**Smoothened and a Two-Helix Surface: Notes on a Minibinder**

A tryptophan stands out at this site: broad, flat, aromatic and exposed on a helix of the target, Smoothened, a membrane receptor of the Hedgehog pathway. Around it lie leucines, acidic residues and a short loop. The binder was a 65-residue minibinder. All structures and binding effects here were computed; none was measured.

Target, Smoothened: AMADIGSDKCKKTTTCEPLKYNICLGSVLPYALTSTVLAEDSSSQDEVHDKLSLWSGLRNAPRCWDAIRPLLCAVYMPKCEGGKVELPSQGLCQTTRVPCAIVARERGWPDFLKCTTDYFPEGCPNE

Starting binder: MTVEEFERLISLFKDDFARIMGFIFLEILEDKVDRGESDESIDKLISDFLSILFKYLDRVKRRRQ

Predicted complex (target, then binder):
């Protein structure tokens, strides 16, 4: 049988929770619910918040920062609706590779930012 | 602090995320040195990042209690 409609390859099932922080890397978030399910090694919004503070060090690499900020927010503080979050698209991830090449070494760059289709499906809507 | 001293410091961190972010920041610092940034500018960048890094490490420590 075909995959369940609720198992859309571009979404991941989770428990939605109210946003504790309504700003992500300088941008005000226009939604009320989120989930930490996409954030590797994070189990709470406080943990996500602290990790994002370290990511802000990339402000000192402005080409990378401009490209990666939307991706990081889509991973760490995604919109959650109907028990699901949208996975960031392969295209969104790929926009970061050239601008961030100088800082994106294999050992230093997290696996979820290496743009594999397991983390970033192809054919998904993105912004 | 120098870039070499920063590298030595972050290599000793036991927290994986802090160490990874430190190495990412090191790449930024090395590029800035190659582009002729002053020692004073580099020192300020390191100081600002370490302030954030140590706050992160302190919060991680407190959460484990």
């Amino acid at each position: 049988a075909m995959a369940d409609i609720g198992s859309d390859k571009c979404k991941k099932t989770t428990t939605c929770e109210p946003l504790k922080y309504n700003i992500c890397l300088g941008s005000v978030l226009p939604y009320a619910l989120t989930s930490t399910v996409l954030a590797e090694d994070s189990s709470s919004q406080d943990e996500v918040h602290d990790k994002l503070s370290l990511w802000s060090g990339l402000r000192n690499a402005p080409r990378c920062w401009d490209a990666i900020r939307p991706l990081l927010c889509a991973v760490y503080m995604p919109k959650c609706e109907g028990g699901k979050v949208e996975l960031p698209s392969q295209g969104l991830c790929q926009t970061t590779r050239v601008p961030c090449a100088i800082v994106a070494r294999e050992r230093g760059w997290p696996d979820f930012l290496k743009c594999t289709t397991d983390y970033f499906p192809e054919g998904c809507p993105n912004e | 602090m120098t870039v070499e001293e920063f590298e030595r410091l972050i290599s000793l961190f036991k927290d994986d995320f802090a160490r990874i972010m430190g190495f990412i920041f090191l790449e930024i610092l090395e590029d800035k040195v190659d582009r002729g940034e002053s020692d004073e500018s580099i020192d300020k960048l390191i100081s600002d990042f370490l302030s954030i890094l140590f706050k992160y490490l302190d919060r991680v420590k407190r959460r484990r209690q």

That tryptophan is Trp55. In the starting model, binder helices 2 and 3 covered it and its neighbors. Phe17 and Met21 lay against target Leu54 and Trp55, Ile28 sat near Leu58 and Val103, and Arg59 and Arg63 faced the acidic Asp50 and Glu47. Each mutant below was built on the incumbent, the best design up to that point, and replaced it only if predicted to be better.

1. Entry: methionine 21 to phenylalanine on helix 2 with isoleucine 52 to glutamine on helix 3, binder against Smoothened: predicted to be about level with the incumbent, which stayed. Met21 had touched target Leu54 and Trp55; Phe21 kept both and reached Gly57 and Leu58. Ile52 had rested on Ser53 and Leu54, while Gln52 only grazed Leu54. Perhaps the wider aromatic contact offset the poorer fit of a polar side chain.

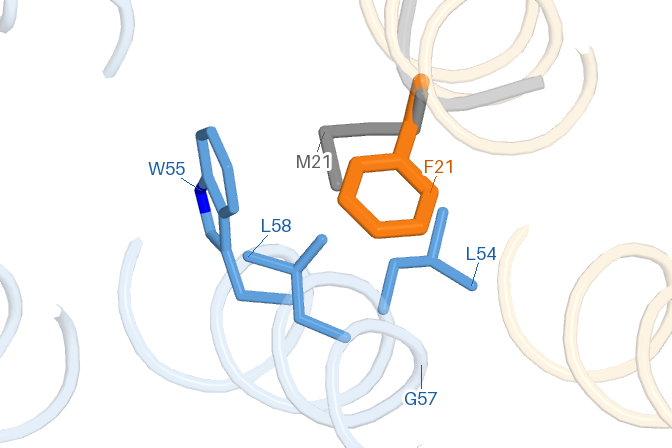
Methionine 21 to phenylalanine, with target Leu54, Trp55, Gly57 and Leu58. Dashes in these pictures mark polar contacts in a single prediction; a bond that most other predictions lack is treated as absent in the text.

2. Note: glutamate 30 to arginine on helix 2 with tyrosine 56 to methionine on helix 3 was expected to weaken the complex greatly. The incumbent stayed. Residue 30 had no lasting target contact before or after. Met56 still met Asp50, Lys51 and Leu54, as Tyr56 had. Elsewhere, Phe25 lost Asn60 and Phe49 lost Gly57, but the contacts do not fully explain so large a drop.

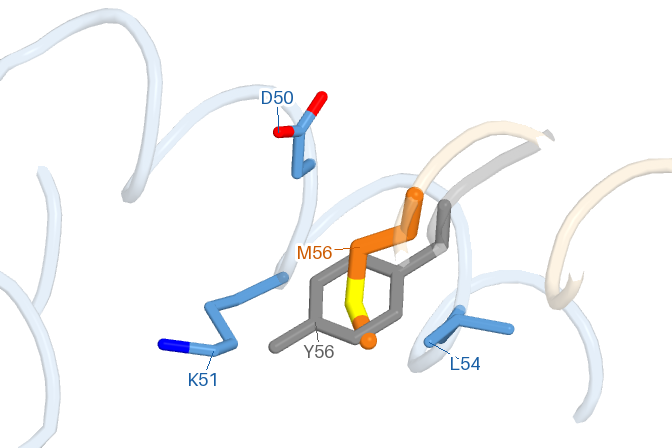
Tyrosine 56 to methionine, with target Asp50, Lys51 and Leu54.

3. The predicted binding outcome for phenylalanine 17 to valine with lysine 32 to glutamine, both on helix 2, was a large loss against the incumbent, which was kept. Phe17 had covered target Lys51, Leu54 and Trp55, and Lys32 had hydrogen-bonded to the backbone of Asn60. The mutant could not be placed reliably, so its new contacts are unknown. Valine's smaller, non-aromatic side chain may have covered Trp55 poorly, though the two changes were not separated.

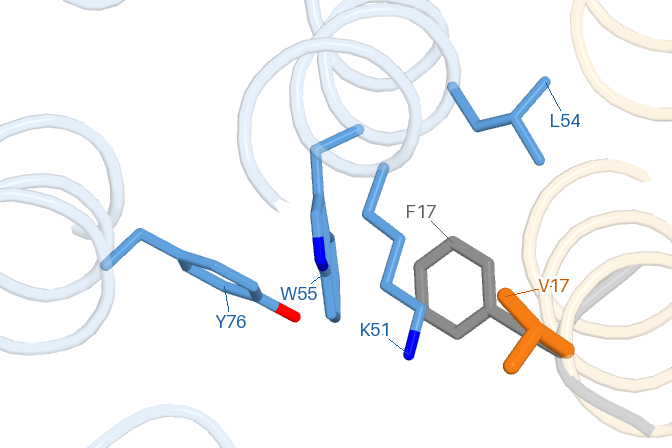
Phenylalanine 17 to valine, laid onto the earlier design's pose, with target Lys51, Leu54, Trp55 and Tyr76.

4. The binder bearing aspartate 31 to glutamate on helix 2 and tyrosine 56 to glutamate on helix 3 was predicted to underperform the incumbent by a wide margin, and was dropped. Asp31 had touched target Ile102; Tyr56 had met Asp50, Lys51 and Leu54. No trustworthy placement emerged for the mutant. One plausible reason is charge: Glu56 would bring a negative group toward the negative Asp50.

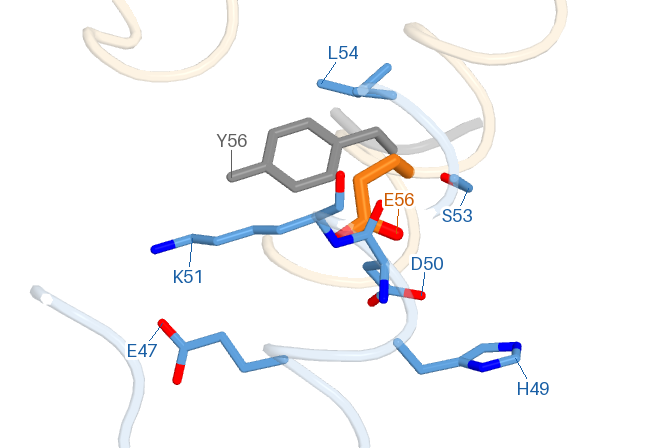
Tyrosine 56 to glutamate, laid onto the earlier design's pose, with target Glu47, His49, Asp50, Lys51, Ser53 and Leu54.

5. Tagged isoleucine 28 to alanine on helix 2 and leucine 53 to valine on helix 3, the binder was now predicted to bind Smoothened much less readily; the incumbent stood. Ile28 had filled the space beside target Leu58, Asn60, Ala61 and Val103, whereas Ala28 made only slight contact with the last two. Val53 kept Leu54. The likeliest reason is lost nonpolar bulk at 28, although the changes came together.

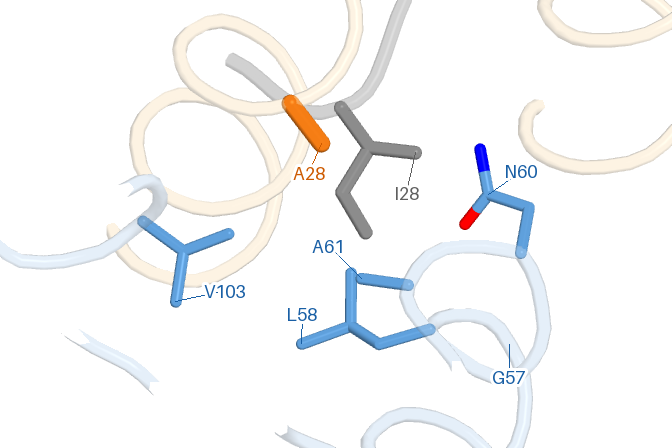
Isoleucine 28 to alanine, with target Gly57, Leu58, Asn60, Ala61 and Val103.

6. With methionine 21 to leucine on helix 2 and tyrosine 56 to arginine on helix 3, binding was predicted to be far poorer, so the incumbent remained. Met21 had lain on target Leu54 and Trp55, Tyr56 on Asp50, Lys51 and Leu54. The mutant's own contacts could not be modelled with confidence. Arg56 might have suited Asp50 but would repel Lys51, and the contacts cannot say which change mattered.

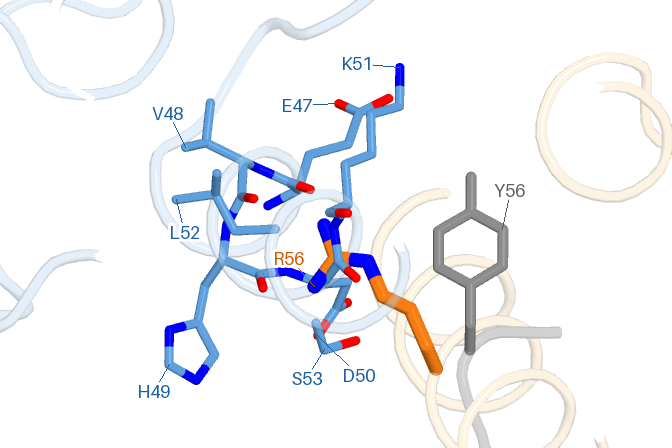
Tyrosine 56 to arginine, laid onto the earlier design's pose, with target Glu47, Val48, His49, Asp50, Lys51, Leu52 and Ser53.

7. Entry: methionine 21 to tryptophan on helix 2 with arginine 63 to histidine on helix 3, binder against Smoothened: a large predicted regression, and no replacement of the incumbent. Trp21 gained contacts with target Gly57 and Leu58 and a hydrogen bond to the backbone of Leu54. His63 lost the salt bridge Arg63 had made with Asp50 and only brushed Asp46. Binder residues 28, 49 and 56 each lost a contact too, perhaps because so large a side chain disturbed the packing.

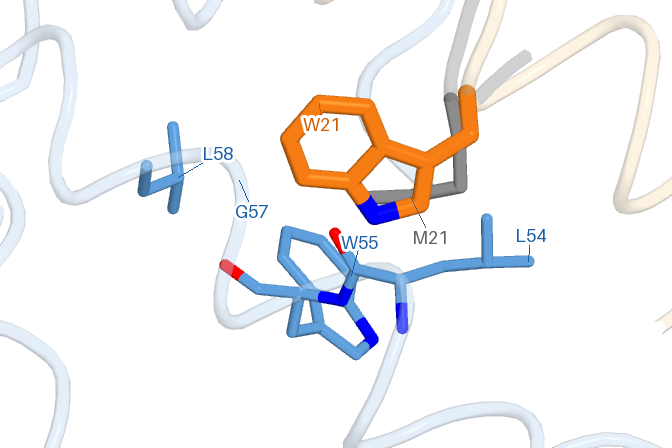
Methionine 21 to tryptophan, with target Leu54, Trp55, Gly57 and Leu58.

8. Note: leucine 45 to glycine with arginine 63 to lysine, both on helix 3, was expected to weaken the complex, and the incumbent was retained. Leu45 had only grazed target Asn60, and Gly45 made no lasting contact. Lys63 kept the salt bridge with Asp50 but lost Glu47. Since the positive charge survived, the loss may owe something to glycine, which tends to loosen helices.

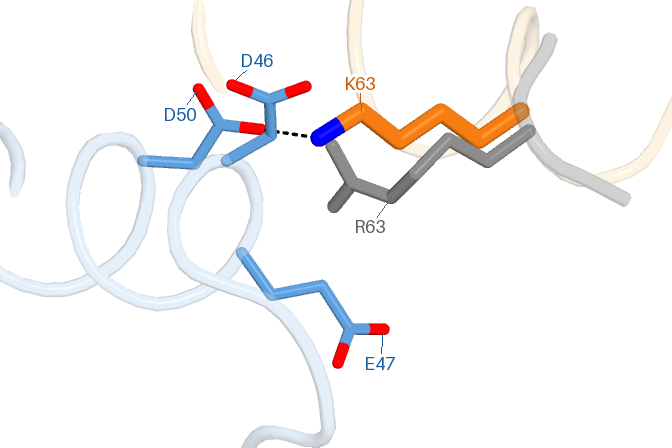
Arginine 63 to lysine, with target Asp46, Glu47 and Asp50.

9. The predicted binding outcome for phenylalanine 17 to leucine on helix 2 with arginine 63 to glycine on helix 3 was a large loss, leaving the incumbent in place. Leu17 held target Lys51 and Leu54 but let go of Trp55. Gly63 had no side chain with which to meet Glu47 or Asp50. Lost aromatic contact and lost charge pairing both fit the result, and their shares are unknown.

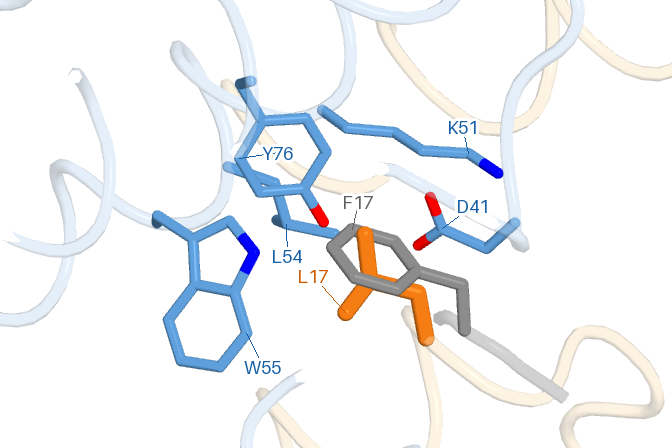
Phenylalanine 17 to leucine, with target Asp41, Lys51, Leu54, Trp55 and Tyr76.

10. The binder bearing glutamate 27 to arginine on helix 2 and arginine 63 to methionine on helix 3 was predicted to perform much like the incumbent, which was kept. Glu27 had formed a salt bridge with target Arg105. Arg27 still touched Val103 and Arg105 and hydrogen-bonded to the backbone of Arg107. Met63 kept Glu47 but not the salt bridge with Asp50. The new hydrogen bond may have offset the lost charge pairs.

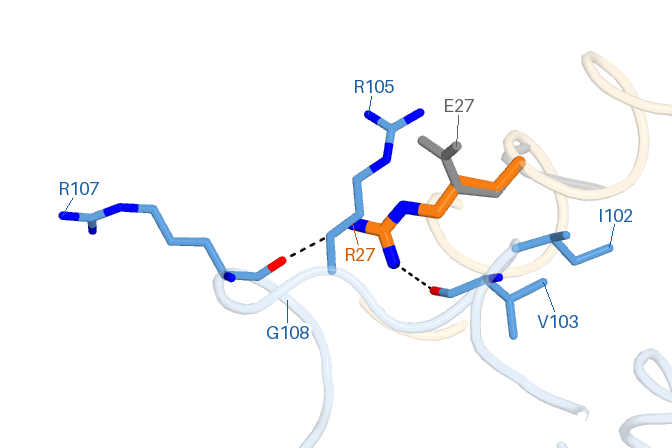
Glutamate 27 to arginine, with target Ile102, Val103, Arg105, Arg107 and Gly108.

11. Tagged phenylalanine 25 to methionine on helix 2 and phenylalanine 49 to tyrosine on helix 3, the binder was now predicted to bind Smoothened more readily, and it became the incumbent. Met25 kept Phe25's contact with target Asn60. Tyr49 kept Gly57, added Leu54 and hydrogen-bonded to that leucine's backbone. Tyrosine's added polar group is a plausible source of the gain, but the two changes were not tested apart.

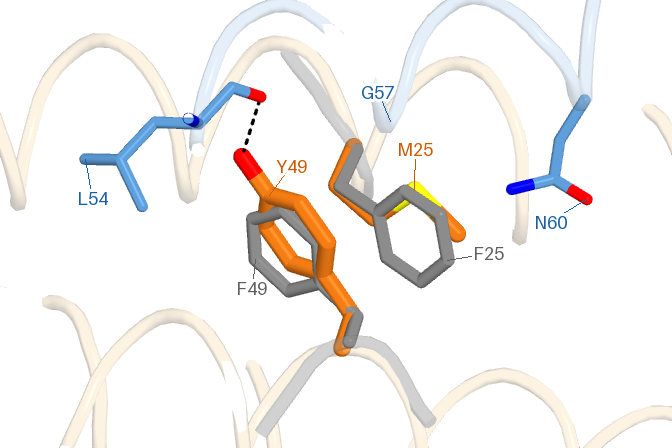
Phenylalanine 49 to tyrosine and phenylalanine 25 to methionine, with target Leu54, Gly57 and Asn60.

12. With isoleucine 20 to tyrosine and glutamate 27 to glycine, both on helix 2, binding was predicted to be better again, and this mutant became the incumbent. Ile20 had touched only target Pro110. Tyr20 met Trp55, Arg107 and Pro110 and hydrogen-bonded to the backbone of Gly108. Gly27 gave up a salt bridge with Arg107, and Ile24 lost Trp55 and Trp109. The larger aromatic side chain at 20 probably outweighed those losses.

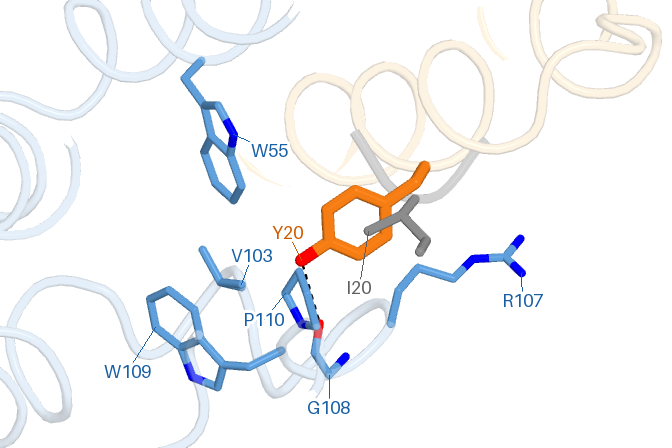
Isoleucine 20 to tyrosine, with target Trp55, Val103, Arg107, Gly108, Trp109 and Pro110.

13. Entry: alanine 18 to valine on helix 2 with tyrosine 49 to phenylalanine on helix 3, binder against Smoothened: a large predicted regression, so the incumbent held. Phe49 kept target Leu54 but lost Gly57 and the hydrogen bond to Leu54's backbone. Val18 lost a faint touch on Leu54, and Met25 lost Asn60. The missing hydroxyl may explain part of the drop; valine's share is unknown.

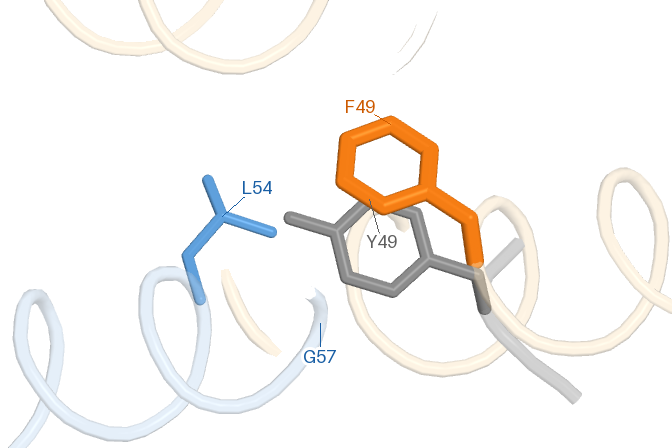
Tyrosine 49 to phenylalanine, with target Leu54 and Gly57.

14. Note: tyrosine 20 to phenylalanine with glutamate 30 to glycine, both on helix 2, was expected to leave the complex about unchanged, and the incumbent stayed. Phe20 kept target Trp55, Arg107 and Pro110 but lost the hydrogen bond to Gly108's backbone. Gly30 removed a negative charge that had sat near the target's negative Glu106. That relief may have balanced the lost hydrogen bond.

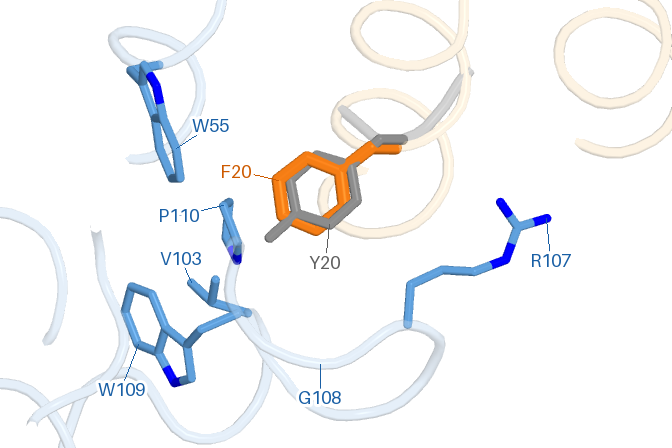
Tyrosine 20 to phenylalanine, with target Trp55, Val103, Arg107, Gly108, Trp109 and Pro110.

15. The predicted binding outcome for isoleucine 28 to glutamate with glutamate 30 to aspartate, both on helix 2, was a loss, and the incumbent was kept. Ile28 had covered target Leu58, Asn60 and Ala61; Glu28 kept only Ala61. Asp30 still placed its negative charge near Glu106. A charged side chain at 28 probably suited this largely nonpolar patch poorly. Tyr49 also lost its contacts with Leu54.

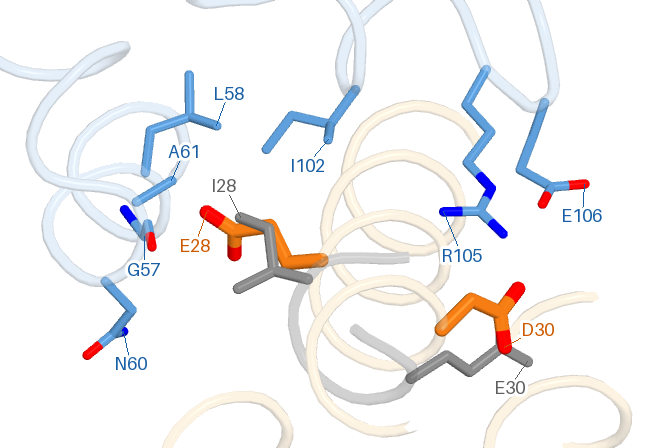
Isoleucine 28 to glutamate and glutamate 30 to aspartate, with target Gly57, Leu58, Asn60, Ala61, Ile102, Arg105 and Glu106.

16. The binder bearing phenylalanine 17 to leucine on helix 2 and isoleucine 52 to lysine on helix 3 was predicted to underperform the incumbent by far, and was set aside. Leu17 again held target Lys51 and Leu54 but lost Trp55. Lys52 only skimmed Ser53, Leu54 and Ser56, where Ile52 had rested firmly on Ser53. The lost aromatic ring at 17 is a likely contributor, not a proven one.

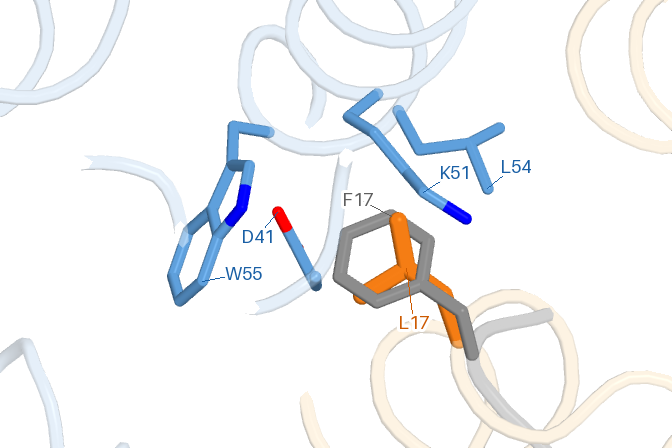
Phenylalanine 17 to leucine, with target Asp41, Lys51, Leu54 and Trp55.

17. Tagged phenylalanine 23 to tyrosine and glycine 27 to asparagine, both on helix 2, the binder was now predicted to bind Smoothened about as before, and the incumbent stayed. Tyr23 kept target Arg107. Asn27 gained contacts and hydrogen bonds with Val103 and Arg105, where Gly27 had made only passing contact. Tyr20, however, lost Arg107. That loss may have offset some of the gain, though the contacts alone do not settle it.

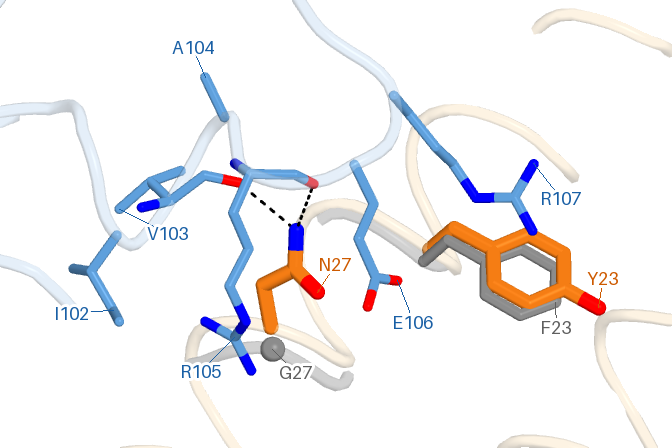
Glycine 27 to asparagine and phenylalanine 23 to tyrosine, with target Ile102, Val103, Ala104, Arg105, Glu106 and Arg107.

18. With isoleucine 52 to methionine and arginine 59 to tyrosine, both on helix 3, binding was predicted to be poorer, and the incumbent was not replaced. Met52 kept target Ser53 and added Leu54. Tyr59 lost Arg59's salt bridge with Asp50, and Arg63 lost its own with the same residue. Losing positive charge beside an acidic patch is the likelier reason.

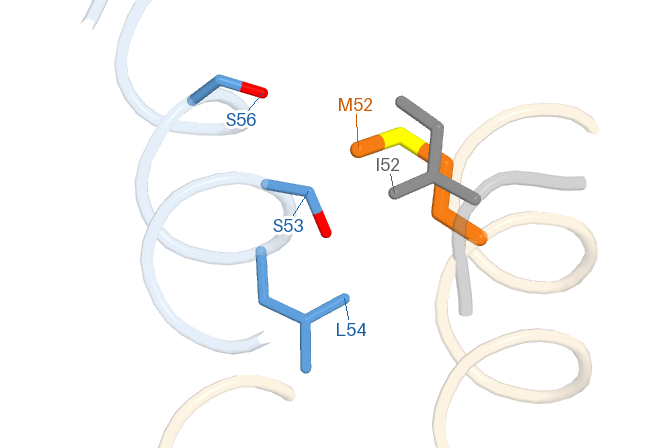
Isoleucine 52 to methionine, with target Ser53, Leu54 and Ser56.

The best design overall was therefore the mutant from paragraph 12, which also carried the changes from paragraph 11: tyrosine at 20 and 49, methionine at 25 and glycine at 27. It was predicted to be far better than the starting design, with a confidently modelled interface.

Final binder: MTVEEFERLISLFKDDFARYMGFIMLGILEDKVDRGESDESIDKLISDYLSILFKYLDRVKRRRQ

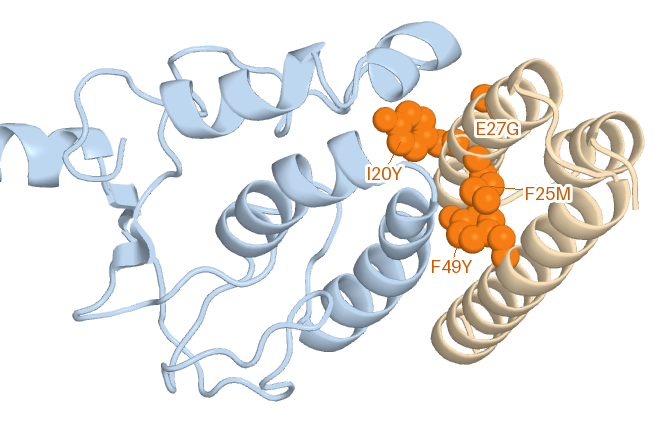
The whole final complex, target pale blue and binder pale orange, with the side chains that differ from the start as orange spheres.

**What Smoothened wants from a binder**

The predictions favor an aromatic core over target Leu54 and Trp55. Phe17 was the clearest case: valine once and leucine twice all came with large losses, though always beside another change. At 21, methionine served and phenylalanine held level, while leucine and tryptophan appeared only in losing pairs. Near the loop at Gly108 and Pro110, a large aromatic at 20 was favored; phenylalanine roughly matched tyrosine there, so the hydroxyl may be optional. At 49, tyrosine appeared in the improved pair and phenylalanine in a losing one.

Position 28 favored a bulky nonpolar side chain beside Leu58 and Ala61, since alanine and glutamate both fell. Tyr56 also looked worth keeping: methionine, glutamate and arginine all sat in heavily losing pairs. Facing Asp50 and Glu47, positive charge at 59 and 63 made chemical sense, yet methionine at 63 held level in one pair, so that charge may not be essential. Position 27 was forgiving, with arginine, glycine and asparagine all appearing in mutants that held level or improved.

What to avoid, on these predictions, is shrinking the side chain at 17 or 28, placing a charge at 28, or adding negative charge near Asp50. Because every mutant carried two changes, these are leanings to test one change at a time.